# Substitutions in a nanobody against an MmcQ/YjbR family protein

The target is the MmcQ/YjbR family DNA-binding protein from Enterococcus diestrammenae.

Target sequence: MLQRAVVSEYISTNFGTSEDFLFEKHPSFGVFRHPISGKWFGVLMEIPRRKLYVSEADDEDIVILNVKINPELGEILRNKPGIYAAYHMNKQHWVSLDLSQLSELSEVVQLVEDSFKLTR

Starting nanobody, numbered sequentially along the chain: QVQLVESGGGLVQAGDSLRLSCAASGLTSRISAMGWFRQAPGREREFVASIMRNGETYYGTDSVKGRFAISRDNAKNTMYLQMNSLKPEDTAVYYCAANVRLPGGRFEKYWGQGTQVTVSS

Structure prediction before any mutation:
């Protein structure tokens, strides 16, 4: 299981930004913005499993990372384990990465870099 | 602290080129990114272009992409905006901005005072 803190530190260190906690009713939602333009390129969230998975018996909280994608690649990406149509955001342009299904940072690096380039 | 000073603005004709400069001084080793915004009278300040420490560049609108080019000379702590094929709608005050790392893993954006660019038909 890939830890929230590991992902947050990677993004902060490599992209010169830190999580903005903008939502009083959702204190776990951390937004990463481009350093100059302020555009969102990543969102870390703790959510109940049922928000991402249908018919789950266990509703334990999971940590997801939302990133922007090229919508032409969306179906290919959503066929990979741990990558789903985005919770809370536009499902054509965003996906959710379930960190509980990932084990290494390398599994998210390219998607974060692509999101940063797409959100400029 | 970081100080940013813009230069290179002025009055030109449509189709002309201009090169804006932004000289940074102070704690410049803490700068993680730099960029340009512009603000026309009666309009909101809009993002024009940015350049990251690793050299990657980003542009705000399609209308500036391909006409404007951002670059940086790290030895001089100076960022540039090359503006080609200027149009009257490019008329604005152009502001330099820098993203600066602060203690405790925080970041803060610093602004220059702006330089006027006027493009006449």
């Amino acid at each position: 299981m890939l830890q929230r803190a590991v992902v947050s530190e990677y993004i902060s260190t490599n992209f010169g930004t830190s999580e903005d906690f903008l939502f009083e009713k959702h204190p776990s939602f951390g937004v990463f913005r481009h350093p100059i333009s302020g555009k969102w390129f990543g969102v870390l969230m703790e959510i109940p499993r049922r928000k991402l998975y249908v018919s789950e018996a266990d509703d334990e909280d999971i940590v997801i990372l939302n990133v922007k994608i090229n919508p032409e690649l969306g179906e290919i990406l959503r066929n990979k384990p741990g990558i789903y149509a985005a919770y809370h955001m536009n499902k054509q342009h965003w996906v959710s990465l379930d960190l509980s299904q990932l084990s290494e940072l390398s599994e998210v690096v390219q998607l974060v870099e692509d999101s940063f380039k797409l959100t400029r | 602290q970081v100080q940013l000073v813009e230069s290179g603005g002025g009055l030109v004709q449509a189709g002309d080129s201009l090169r804006l400069s932004c000289a940074a001084s102070g704690l410049t080793s803490r700068i993680s990114a730099m960029g340009w915004f512009r603000q026309a009278p009666g309009r909101e300040r809009e993002f024009v272009a940015s350049i990251m420490r690793n050299g990657e560049t980003y542009y705000g609108t399609d209308s500036v992409k391909g006409r404007f080019a951002i670059s940086r000379d790290n030895a001089k702590n100076t960022m540039y905006l090359q503006m080609n094929s200027l149009k009257p709608e490019d008329t604005a005050v152009y502001y330099c901005a820098a993203n600066v790392r602060l203690p405790g893993g925080r970041f803060e954006k610093y602004w220059g005072q702006g330089t006027q660019v006027t493009v006449s038909s």

All structures and binding effects here are computed, so experiments might show something different.

1. The Met34Ala/Asn99Ser variant is predicted to be an improved binder and becomes the current lead. Binder position 34, in CDR1, only grazes target Ile36 with either side chain. In CDR3, Ser99 keeps the packing of Asn99 against target Pro35 but loses its hydrogen bond to the target's Gly16 backbone. These contacts do not explain the gain, and neither substitution can be credited alone.

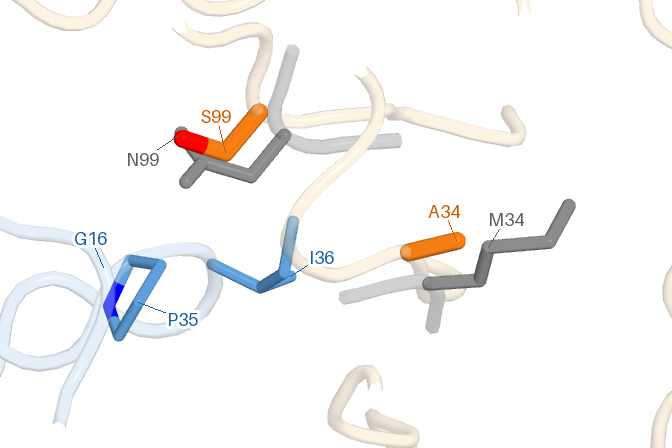
Asn99Ser and Met34Ala near target Gly16, Pro35 and Ile36, with old side chains gray, new ones orange and target residues blue. In every panel, a dashed line is a polar contact in that particular model; a bond that most other predictions lack is treated as absent in the text.

2. The computed consequence of Ala98Gly with Lys109Arg is weakened binding, so neither is kept. Both lie in CDR3. Arg109, like the lysine, rests against target Ile36 and hydrogen-bonds to its backbone, while binder position 98 stays at the fringe of that residue. With the contacts unchanged, the cause is unclear, though glycine may make the base of the loop too flexible.

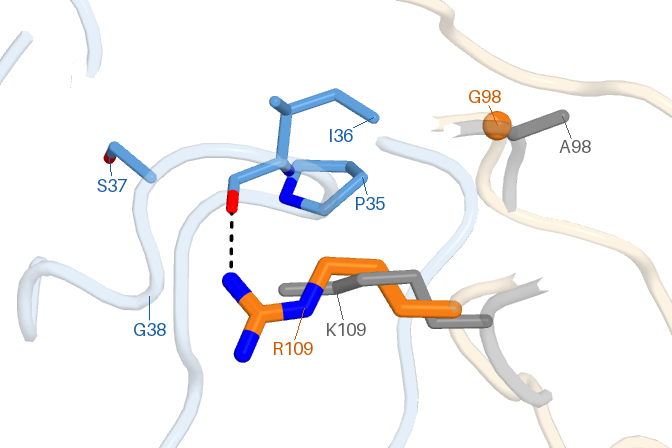
Lys109Arg and Ala98Gly beside target Pro35, Ile36, Ser37 and Gly38.

3. Engineered into the current lead, Ser32Thr and Phe107Trp loosen predicted binding and are dropped. In CDR1, Thr32 skims target Gly16 as serine does. In CDR3, Phe107 lies on target Gly16 and Thr17; tryptophan also reaches Ser12 and Ser18 and hydrogen-bonds to the Gly16 backbone. The backbone of binder Tyr59 gains a hydrogen bond to target Arg120 as well. Added contacts evidently do not guarantee a better prediction.

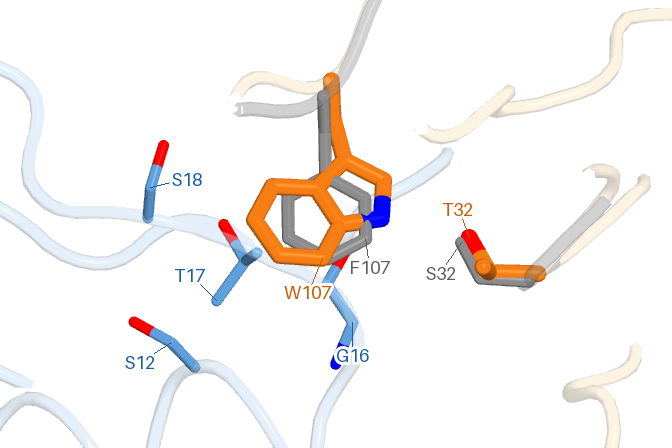
Phe107Trp and Ser32Thr with target Ser12, Gly16, Thr17 and Ser18.

4. The binder bearing Ser32Phe and Ala98Pro underperforms the current lead in the model and is set aside. Phe32 settles against target Phe15 and Gly16, and binder Glu56 gains a salt bridge to target Lys117, but Pro98 loses alanine's faint contact with target Ile36. Proline restricts the backbone and lacks an amide hydrogen, so distortion at the base of CDR3 may outweigh the new interactions.

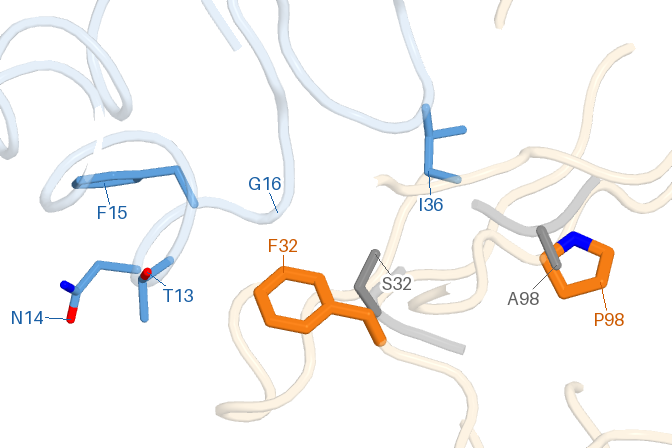
Ser32Phe and Ala98Pro near target Thr13, Asn14, Phe15, Gly16 and Ile36.

5. The Ser32Asn/Tyr58Phe variant behaves as an improved binder in the prediction and becomes the current lead. Asn32 turns a marginal contact with target Gly16 into packing and a hydrogen bond to its backbone, a natural role for an amide beside glycine. In CDR2, Phe58 keeps tyrosine's contacts with target His34, Phe116 and Arg120 and adds Lys117, although that contact comes and goes between designs. The hydroxyl appears dispensable, but either substitution could supply the gain.

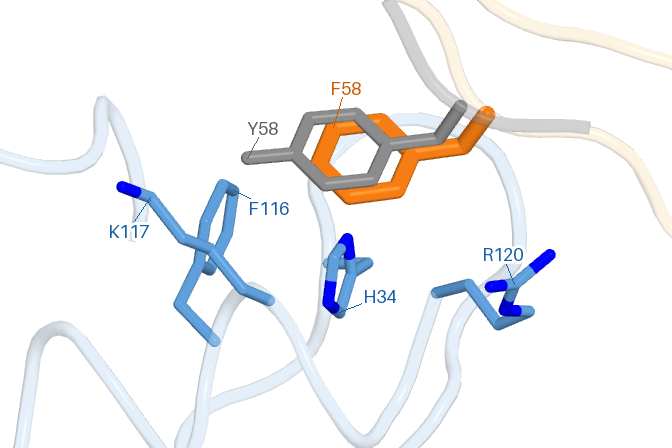
Tyr58Phe among target His34, Phe116, Lys117 and Arg120.

6. The predicted consequence of Met52Ala with Phe58Lys is greatly weakened binding, and the current lead stands. In the lead, these CDR2 residues both press on target Phe116, with Met52 also covering target Pro35. The variant cannot be placed reliably on the target, so its contacts are unknown. Shortening one side chain and putting a charge on the other plausibly dismantles a shared hydrophobic patch.

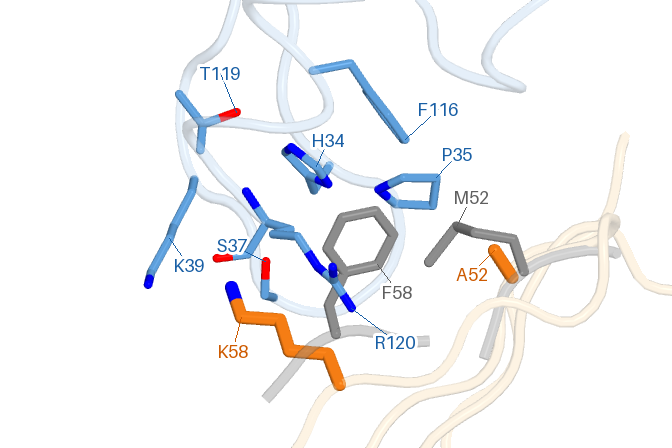
Phe58Lys and Met52Ala with target residues including His34, Pro35, Phe116 and Arg120.

7. Introduced into the current lead, Ala34Trp and Phe58Arg sharply loosen modelled binding and are discarded. No trustworthy complex emerges. Arginine would bring a positive charge to where the binder's phenyl ring meets target Lys117 and Arg120, inviting repulsion. Binder position 34 hardly reaches the target and usually faces a nanobody's core, so tryptophan there might also disturb the fold.

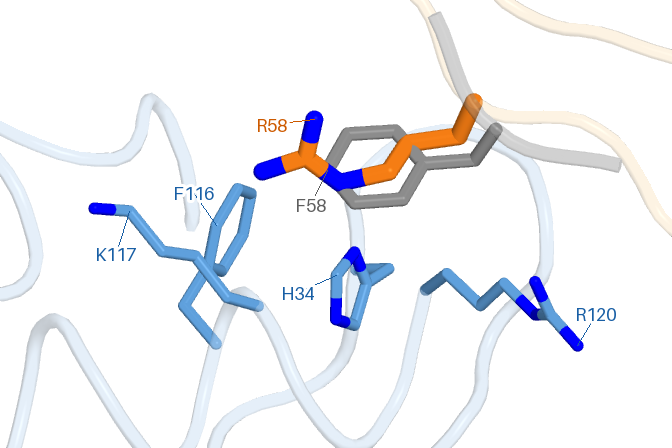
Phe58Arg beside target His34, Phe116, Lys117 and Arg120.

8. The binder bearing Glu56Gly and Phe58Leu is predicted to fall far short of the current lead and is not kept. Leu58 holds on to target Phe116 but loses His34, Lys117 and Arg120, while Gly56, also in CDR2, gives up glutamate's light touch on target Phe116 and Lys117. Leucine is hydrophobic, but it seems unable to span the surface that a flat ring covers.

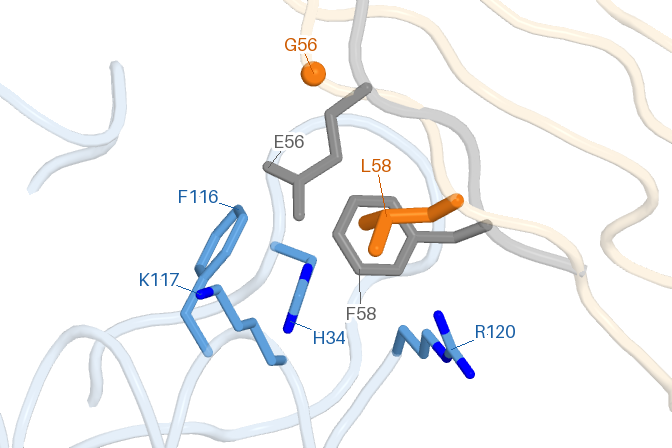
Phe58Leu and Glu56Gly with target His34, Phe116, Lys117 and Arg120.

9. The Ala33Pro/Gly35Ala variant is modelled as a severely compromised binder, leaving the current lead in place. In the lead's CDR1, Ala33 sits against target Pro35 and Ile36, and Gly35 just reaches that isoleucine. The variant's binding geometry is uncertain. This snug spot may lack room for a proline ring or an extra methyl group, or the binder's backbone may not accommodate them.

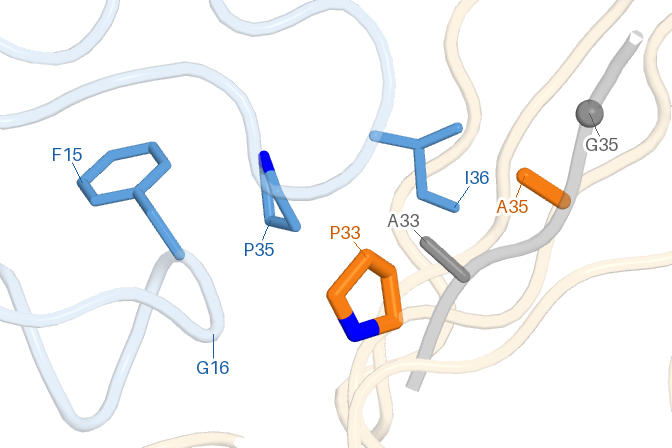
Ala33Pro and Gly35Ala near target Phe15, Gly16, Pro35 and Ile36.

10. The expected consequence of Tyr59Phe with Phe107Ser is weakened binding, so both are left behind. In CDR2, position 59 remains in marginal contact with target Arg120. Ser107 hydrogen-bonds to the backbone of target Gly16 but forfeits the ring's packing on Gly16 and Thr17. Binder Arg101 now leans on Gly16 too, yet these additions probably do not replace the lost aromatic surface.

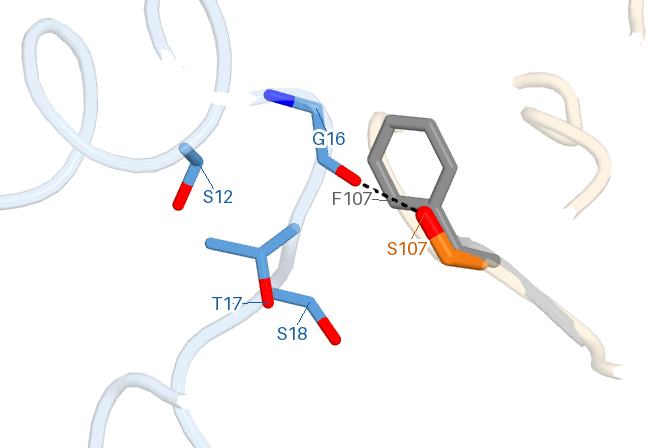
Phe107Ser beside target Ser12, Gly16, Thr17 and Ser18.

11. Built into the current lead, Phe58Leu and Ser99Lys greatly loosen predicted binding and are not carried forward. The model finds no dependable placement for this variant. Leucine again removes the ring that lies against target His34, Phe116, Lys117 and Arg120. Lysine puts a long, charged chain where a small serine meets target Pro35, so crowding may add to the cost.

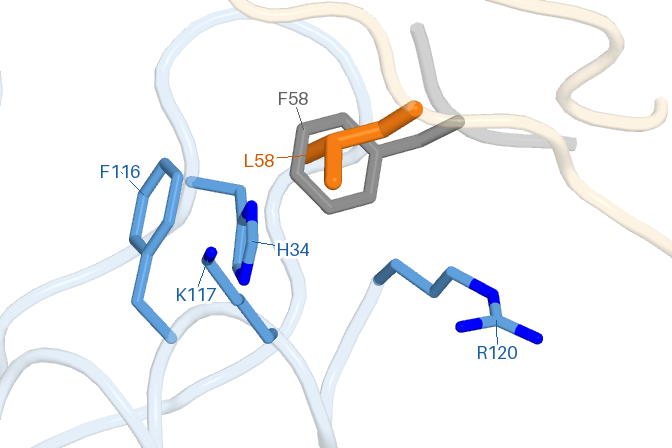
Phe58Leu with target His34, Phe116, Lys117 and Arg120.

12. The binder bearing Ala34Trp and Phe107Asp underperforms the current lead by a wide computed margin and is dropped. Its position on the target is too uncertain to assign contacts. Aspartate replaces the ring over target Gly16 and Thr17 with a charge that is costly to bury. However, Ala34Trp also appears in variant 7, so it could account for much of both losses.

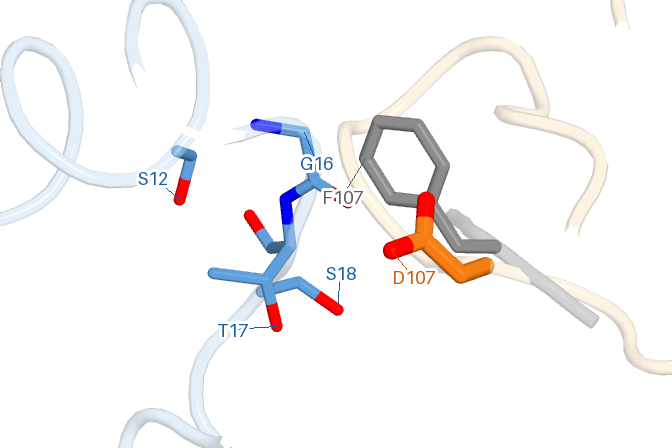
Phe107Asp, with the variant laid onto the earlier design's pose, near target Ser12, Gly16, Thr17 and Ser18.

13. The Phe107Val/Lys109Arg variant is predicted to be a badly compromised binder, and the current lead is retained. No bound arrangement is modelled with confidence. Valine is probably too short to cover target Gly16 and Thr17 as phenylalanine does. Arg109 preserves lysine's contacts with target Ile36 in variant 2, where the loss is milder, which casts suspicion on valine without isolating it.

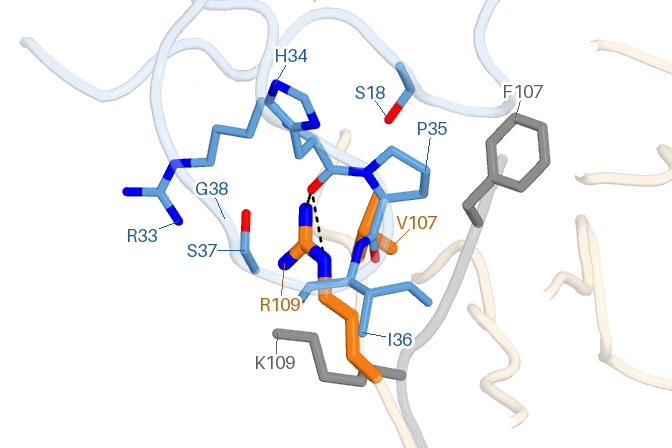
Lys109Arg and Phe107Val with target Ser18 and the stretch from Arg33 to Gly38.

14. The modelled consequence of Phe58Leu with Gly105Glu is weakened binding, and neither is adopted. Leu58 keeps target Phe116 and Arg120 but loses His34 and Lys117. In CDR3, Gly105 brushes target Ser18, and glutamate also brushes Ser12 and Thr13. Elsewhere, binder Arg101 hydrogen-bonds to the target's Ser12 backbone, binder Phe107 reaches target Ser18, and binder Lys65 no longer sits near the like charge of target Arg120. These changes may soften the loss relative to the other Leu58 variants.

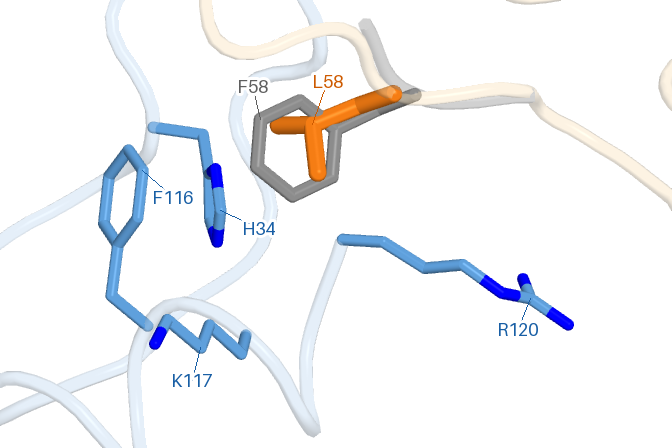
Phe58Leu near target His34, Phe116, Lys117 and Arg120.

15. Placed in the current lead, Glu56Phe and Tyr59Trp are expected to loosen binding greatly and are rejected. Phe56 makes no lasting contact, whereas glutamate lightly touches target Phe116 and Lys117, and Trp59 stays at the edge of target Arg120. Such small changes do not explain so large a drop, though removing a negative charge near this basic patch may contribute.

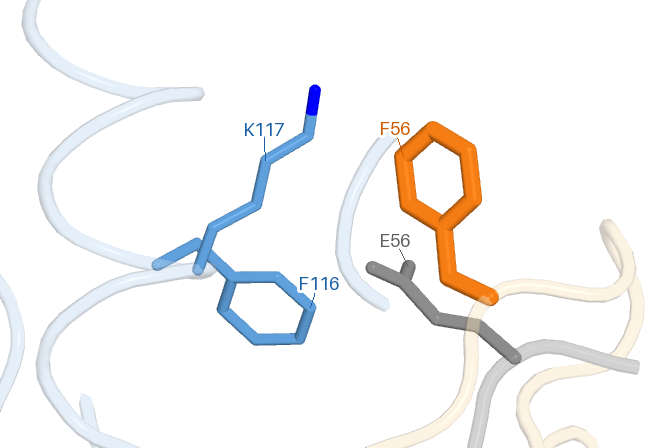
Glu56Phe beside target Phe116 and Lys117.

16. The binder bearing Arg30Gly and Gly105Asn is predicted to outperform the current lead and replaces it. Position 30, in CDR1, has no stable target contact before or after. Asn105 trades glycine's glancing contact with target Ser18 for packing on Ser12, in a target helix. Binder Phe107 extends to target Ser18, while binder Ser99 loses target Pro35. A better-seated CDR3 is a plausible reason, although an indirect effect of Arg30Gly cannot be excluded.

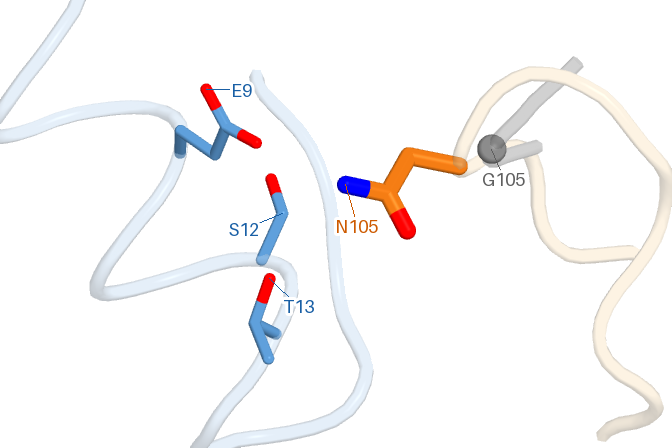
Gly105Asn near target Glu9, Ser12 and Thr13.

17. The Glu56Tyr/Phe107Trp variant is computed to be a much poorer binder, so the current lead stays. Tyr56 packs against target Phe116 and Lys117, which glutamate only grazes, while Trp107 keeps target Gly16 and Thr17 but loses Ser18. The contacts hardly account for the size of the decline. Losing the acidic side chain and fitting a bulkier ring may both carry a cost.

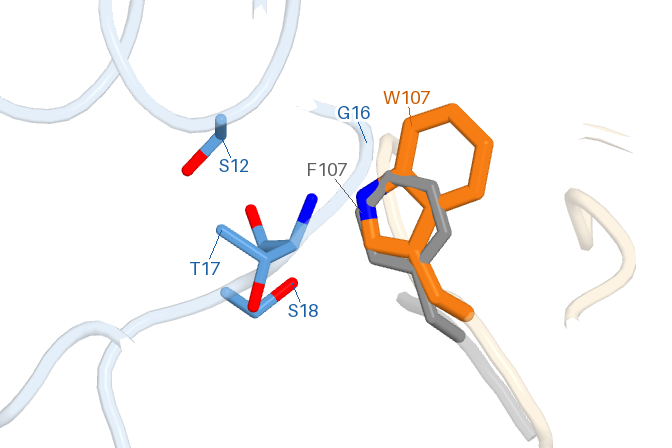
Phe107Trp with target Ser12, Gly16, Thr17 and Ser18.

The best design overall is variant 16, which carries Arg30Gly, Ser32Asn, Met34Ala, Tyr58Phe, Asn99Ser and Gly105Asn. It is predicted to bind far better than the starting nanobody, and its interface is modelled with confidence.

Final sequence: QVQLVESGGGLVQAGDSLRLSCAASGLTSGINAAGWFRQAPGREREFVASIMRNGETFYGTDSVKGRFAISRDNAKNTMYLQMNSLKPEDTAVYYCAASVRLPGNRFEKYWGQGTQVTVSS

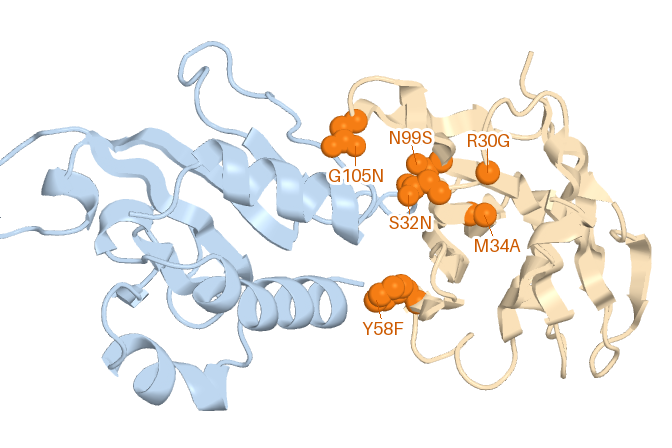
The final complex, with the target pale blue, the binder pale orange and side chains that differ from the start as orange spheres.

The predictions favor a binder that surrounds the target's Pro35 and Ile36 with largely nonpolar surface. Binder Ala33, Ser50, Met52 and the framework residues Phe37 and Phe47 provide it, while Lys109 hydrogen-bonds to the Ile36 backbone. Nearby, an aromatic ring at binder position 58, phenylalanine in the best design, spans target His34, Phe116 and Arg120, and binder Asp62 forms a salt bridge with that arginine.

Along the target's stretch from Ser12 to Ser18, the favored binder combines a flat ring with polar side chains. Its Phe107 covers target Gly16 through Ser18, its Asn105 rests on Ser12, and its Asn32 and Arg101 hydrogen-bond to the backbones of Gly16 and Thr13, respectively.

The predictions also favor small residues at binder positions 33 to 35 and 99, and keeping Glu56 despite its slight contacts. They argue against leucine or a positive charge at 58, against shrinking Met52, against either smaller or larger replacements for Phe107, and against changing Ala98, Tyr59 or Lys109 in the ways tried. Because every variant pairs two substitutions, each of these single-position preferences remains an inference.